Mutating a nanobody against a tachylectin 2 domain protein

The target was a tachylectin 2 domain-containing protein from Kitasatospora aureofaciens.

Target sequence: MRGARDRGRVALYTGAGDGWTQVRGATDRVFTSRTTLYATDLTTGDIEQYDRGRGTWTRIGGPGATFAATDDHLYGVSPDHSGVFEYTGANGAWTEIGGPVAP

Starting nanobody, numbered sequentially like the target: QVQLVESGGGLVRTGGSLRLSCAASGSFSGALLIKWYRQAPGLQREWIATISIDGNTKYASSVEGRFTGSRENEETVYLYLNNLEPEDTAVYYCEVHFSNSFQYYWGQGTQVTVSS

All structures were modelled, and all binding effects were predicted from them rather than measured.

The first round made S99M in the nanobody's CDR3, where S99 lay against target D80 and shared a backbone-to-backbone hydrogen bond with it. When S99M was introduced into the starting design, our initial template, predicted binding was essentially unchanged. Methionine kept both interactions, which suggested that the main chain mattered more than the side chain here. The template stayed as it was.

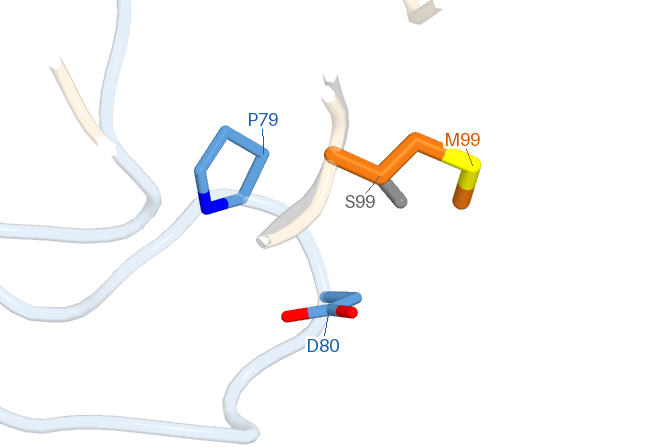
S99M beside target P79 and D80, with the old side chain gray, the new one orange and target residues blue. Here and below, any dashes link polar atoms that lie close in one sampled model; only those that persist from model to model count as bonds in the text.

Round two paired N100K with S101I in CDR3. Both original residues only grazed the target, near its S78 and F85. The pair was predicted to reduce affinity. No reliable bound structure emerged; larger side chains may have crowded the loop's tip, but neither could be blamed individually.

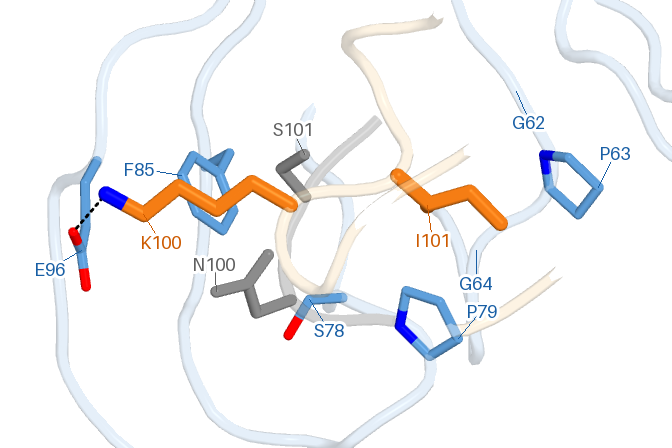
N100K and S101I near target P63, S78, P79 and F85.

Round three made Y104R, replacing a CDR3 tyrosine that rested on target R59 and G61. Against the template, computed binding was far weaker. The model could not place the nanobody with confidence. Exchanging an aromatic ring for a positive charge beside the target's arginine probably replaced packing with repulsion.

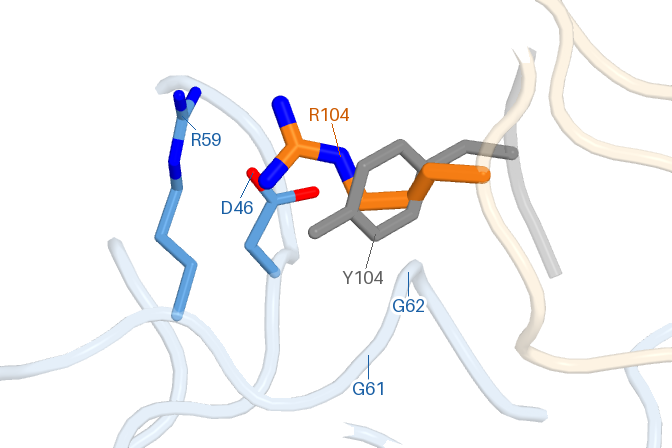
Y104R with target D46, R59, G61 and G62.

Round four combined S99G and F102Y. Binder S99 contacted target D80, while binder F102 sat among target P63, G64, F67, G76, V77, S78, F85 and W94, its backbone hydrogen-bonded to G62. With both mutations introduced, predicted binding weakened sharply, and no dependable pose remained. Glycine may have loosened the loop, or tyrosine's hydroxyl may have fitted poorly in this largely nonpolar pocket.

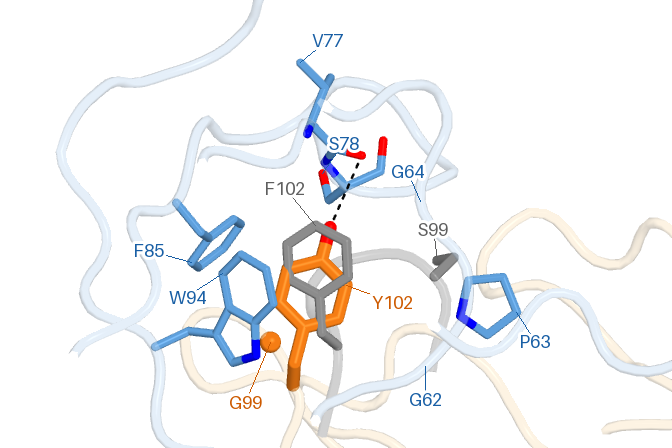
S99G and F102Y with target P63, V77, F85 and W94.

Round five made K58R in CDR2, where the lysine just brushed target T43. The prediction classed it as affinity-neutral. Arginine formed a hydrogen bond to the backbone of T43, but a new bond need not bring a net gain, and the template kept its lysine.

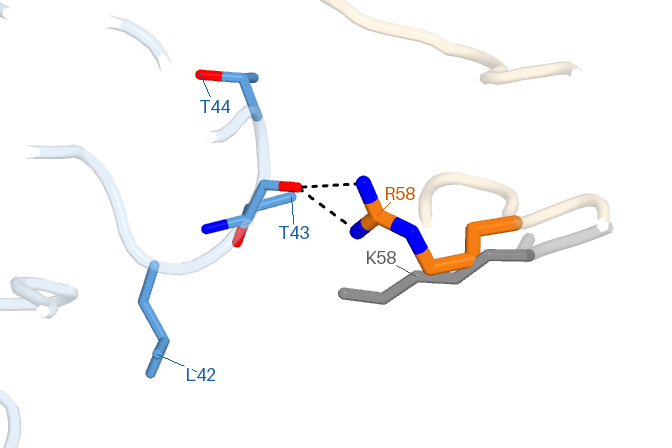
K58R beside target L42, T43 and T44.

Round six joined F98L and S99A in CDR3. Binder F98 made only glancing contact with target P79, and S99 had its backbone bond to target D80. Compared with the template, this design was predicted to bind more strongly, and it became the new template. Leucine and alanine reproduced the old contacts, while binder K58 gained a hydrogen bond to the backbone of target L42. A subtle repositioning was possible, but the local contacts did not explain the gain.

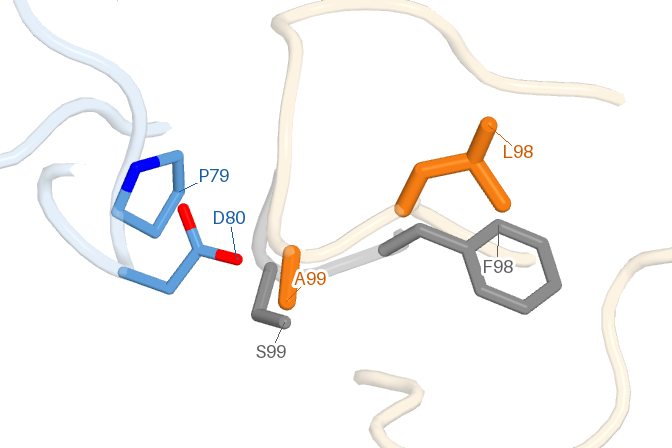
F98L and S99A near target P79 and D80.

Round seven combined K35I and Y104F. In CDR1, K35 formed a salt bridge with target D46, hydrogen-bonded to the backbone of T44, touched P63 and lay near the like-charged R59. Binder Y104 covered target R59 and G61. When these mutations entered the template, modelled binding weakened. Phenylalanine preserved the tyrosine's packing, but isoleucine merely leaned on target T44, and binder K58 lost its bonds to target L42 and T43. Losing these polar links was the likelier cause, though neither mutation was tested alone.

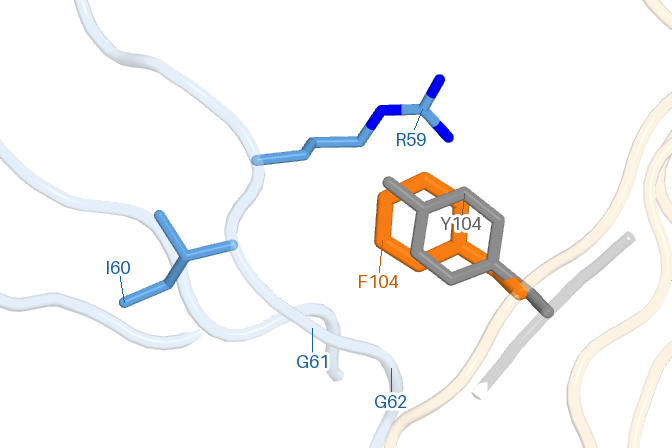
Y104F against target R59, I60, G61 and G62.

Round eight made H97K and S101R in CDR3. The histidine lightly touched target D46, R59, G62 and P63, and the serine now rested on target F85. Together they were predicted to be strongly affinity-reducing. There was no trustworthy complex to inspect. Lysine may have been repelled by target R59, and arginine may have been too bulky for the serine's place.

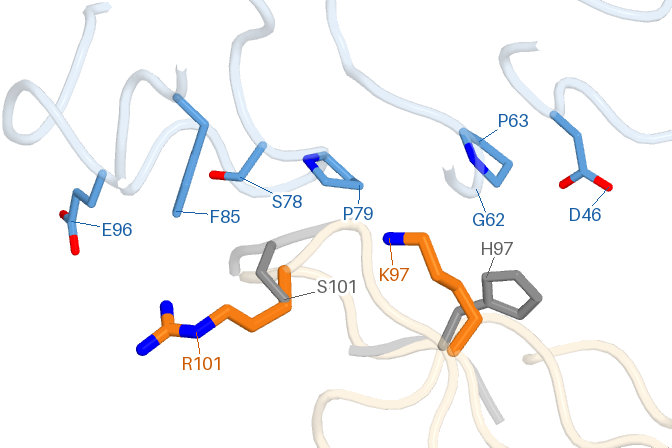
H97K and S101R near target D46, P63, S78 and F85.

Round nine made L33R at a CDR1 position with no consistent target contact. Relative to the template, expected binding was much weaker, with no convincing pose. The contacts offered no explanation, although the leucine may have helped support the binding loops.

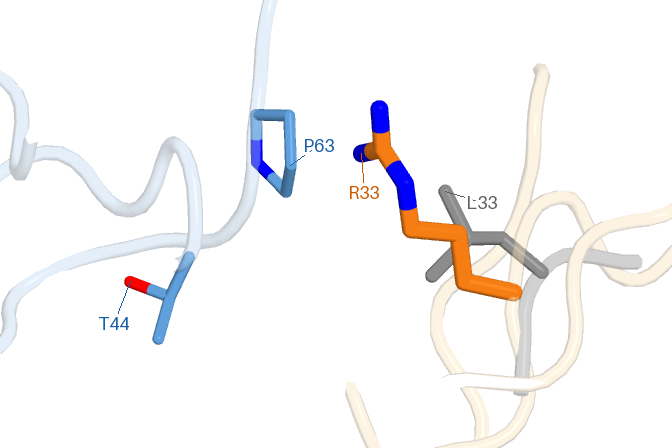
L33R near target T44 and P63.

Round ten paired K58N with Y104E. Binder K58 hydrogen-bonded to the backbones of target L42 and T43, and Y104 lay over target R59 and G61. On introducing both, predicted binding fell steeply, and the model settled on no clear arrangement. Asparagine may have been too short to reach those backbones, while glutamate, despite its complementary charge, lacked the ring's flat surface.

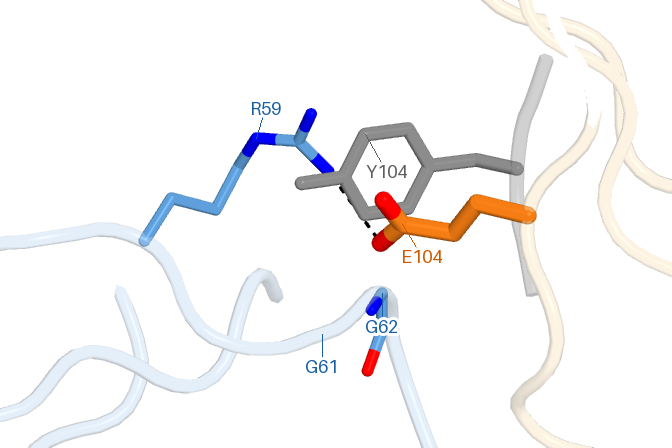
Y104E with target R59, G61 and G62.

Round eleven made Y104P, again replacing the ring on target R59 and G61. Its computed effect was a large reduction in affinity. No credible pose was obtained. Proline probably removed the aromatic packing and also constrained the CDR3 backbone.

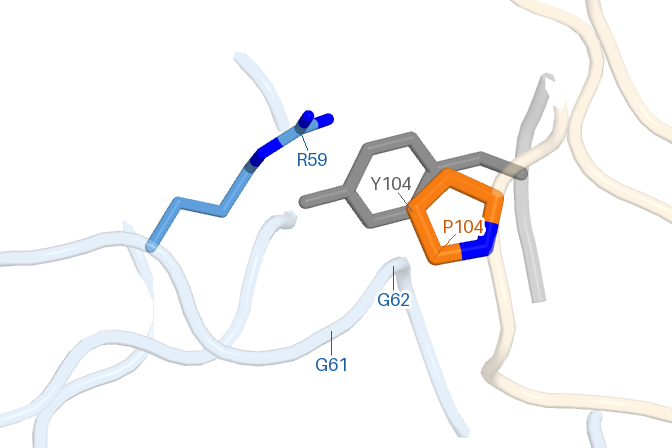
Y104P with target R59, G61 and G62.

Round twelve combined K35I and K58I, replacing the lysines that bonded to target T44 and D46 and to target L42 and T43, respectively. Set against the template, the double mutant was predicted to bind far more weakly. Its placement was uncertain. Isoleucine side chains form neither hydrogen bonds nor salt bridges, so this polar patch of the target probably lost its partners.

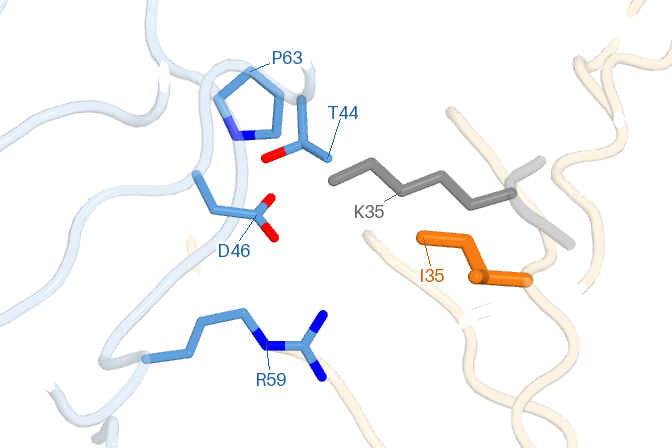
K35I among target T44, D46, R59 and P63.

Round thirteen made H97D and Y104W. Binder H97 skimmed target D46, R59, G62 and P63, and Y104 rested on target R59 and G61. With these mutations in place, predicted binding improved greatly, and the design became the template. Aspartate formed a salt bridge with target R59 and pressed against P63, while tryptophan extended the ring's coverage to target I60. Binder L32 also reached target P63. Charge pairing and broader packing plausibly outweighed the aspartate's proximity to the negative target D46 and the loss of binder K58's bond to target L42. The two mutations' shares could not be separated.

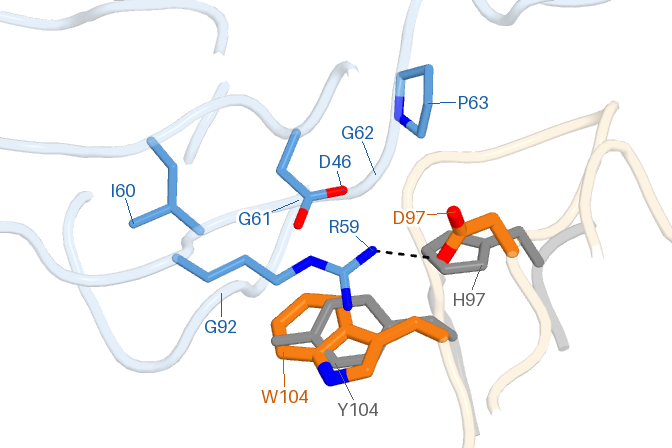
H97D and Y104W with target D46, R59, I60, G61 and P63.

Round fourteen made S101P, replacing the serine against target F85. The prediction marked it as strongly affinity-reducing, and no well-defined complex resulted. Proline may have distorted the turn presenting binder F102. As with isoleucine and arginine earlier, the position perhaps needed something small and adaptable.

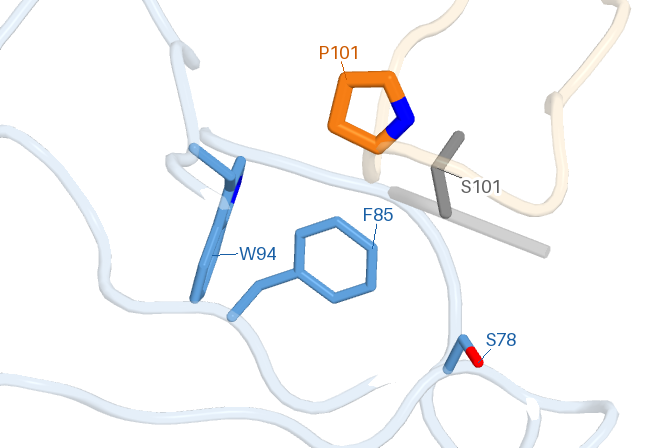
S101P near target S78, F85 and W94.

Round fifteen joined L98Y and W104E. Binder L98 scarcely met target P79, whereas W104 spanned target R59, I60 and G61. Versus the template, modelled binding was far weaker. Tyrosine remained marginal. Glutamate gained a salt bridge with target R59 and a hydrogen bond to the G61 backbone, but gave up the packing on I60 and G61, and contacts shifted elsewhere. These polar bonds apparently could not replace a broad aromatic face, although L98Y may also have contributed.

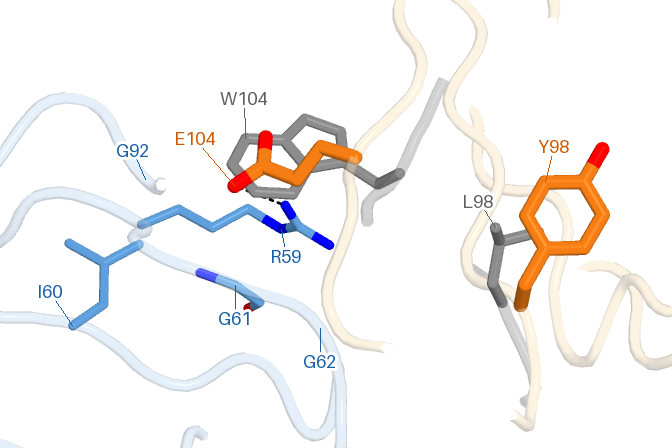
L98Y and W104E, with target R59, I60 and G61.

Round sixteen combined K58H and F102Y. Binder K58 bonded to the backbone of target T43, and F102 filled the pocket lined by target F67, V77, F85 and W94. When both were introduced, predicted binding dropped heavily, leaving no reliable pose. F102Y had now appeared in two such designs, pointing to a poorly accommodated hydroxyl, but histidine's shorter reach could also have mattered.

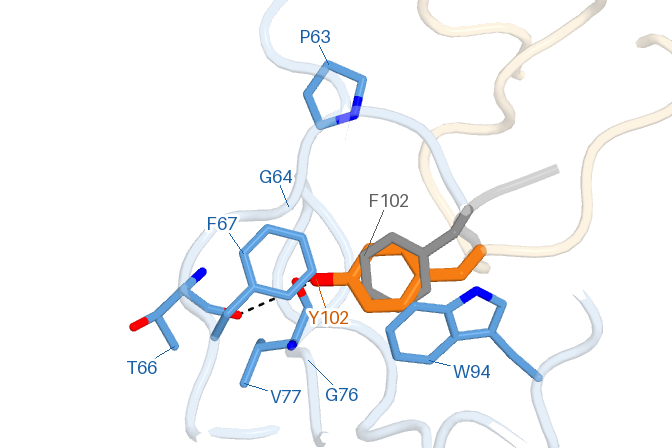
F102Y among target P63, F67, V77 and W94.

Round seventeen made L32Y in CDR1, where leucine touched target P63 and P79. It was predicted to enhance affinity and became the template. Tyrosine contacted the same prolines, probably more favorably, since aromatic faces stack well against proline rings.

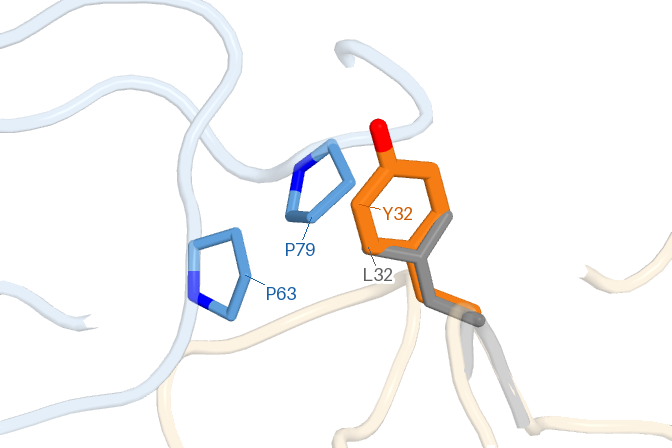
L32Y against target P63 and P79.

This last template was the best design overall. It carried L32Y, H97D, F98L, S99A and Y104W, had a confidently modelled interface, and was predicted to bind far better than the starting nanobody.

Final sequence: QVQLVESGGGLVRTGGSLRLSCAASGSFSGAYLIKWYRQAPGLQREWIATISIDGNTKYASSVEGRFTGSRENEETVYLYLNNLEPEDTAVYYCEVDLANSFQWYWGQGTQVTVSS

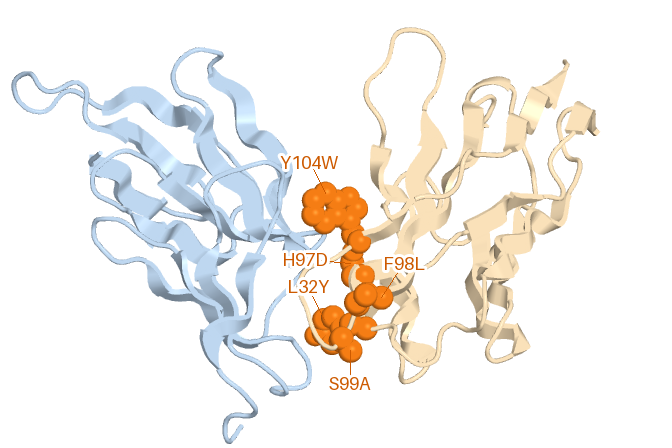
The final complex, with the target pale blue, the binder pale orange and side chains differing from the start as orange spheres.

For this target, the predictions favored three aromatic contacts: binder F102 in the pocket around target F67, V77, F85 and W94, binder W104 across target R59 to G61, and binder Y32 on target P63 and P79. Around them, they favored acidic binder residues at 95 and 97 facing target R59, lysine at 35 for target T44 and D46, and lysine or arginine at 58 reaching target T43. Framework W47, never varied, lay on target T43 and T44. Binder position 99 worked through its backbone bond to target D80 and accepted serine, methionine or alanine.

The predictions argued against nonaromatic residues at binder position 104, proline at 101 and arginine at 33. On the less direct evidence of paired mutations, they also disfavored tyrosine at 102, lysine at 97, bulky residues at 101, and replacing the positive side chains at 35 and 58.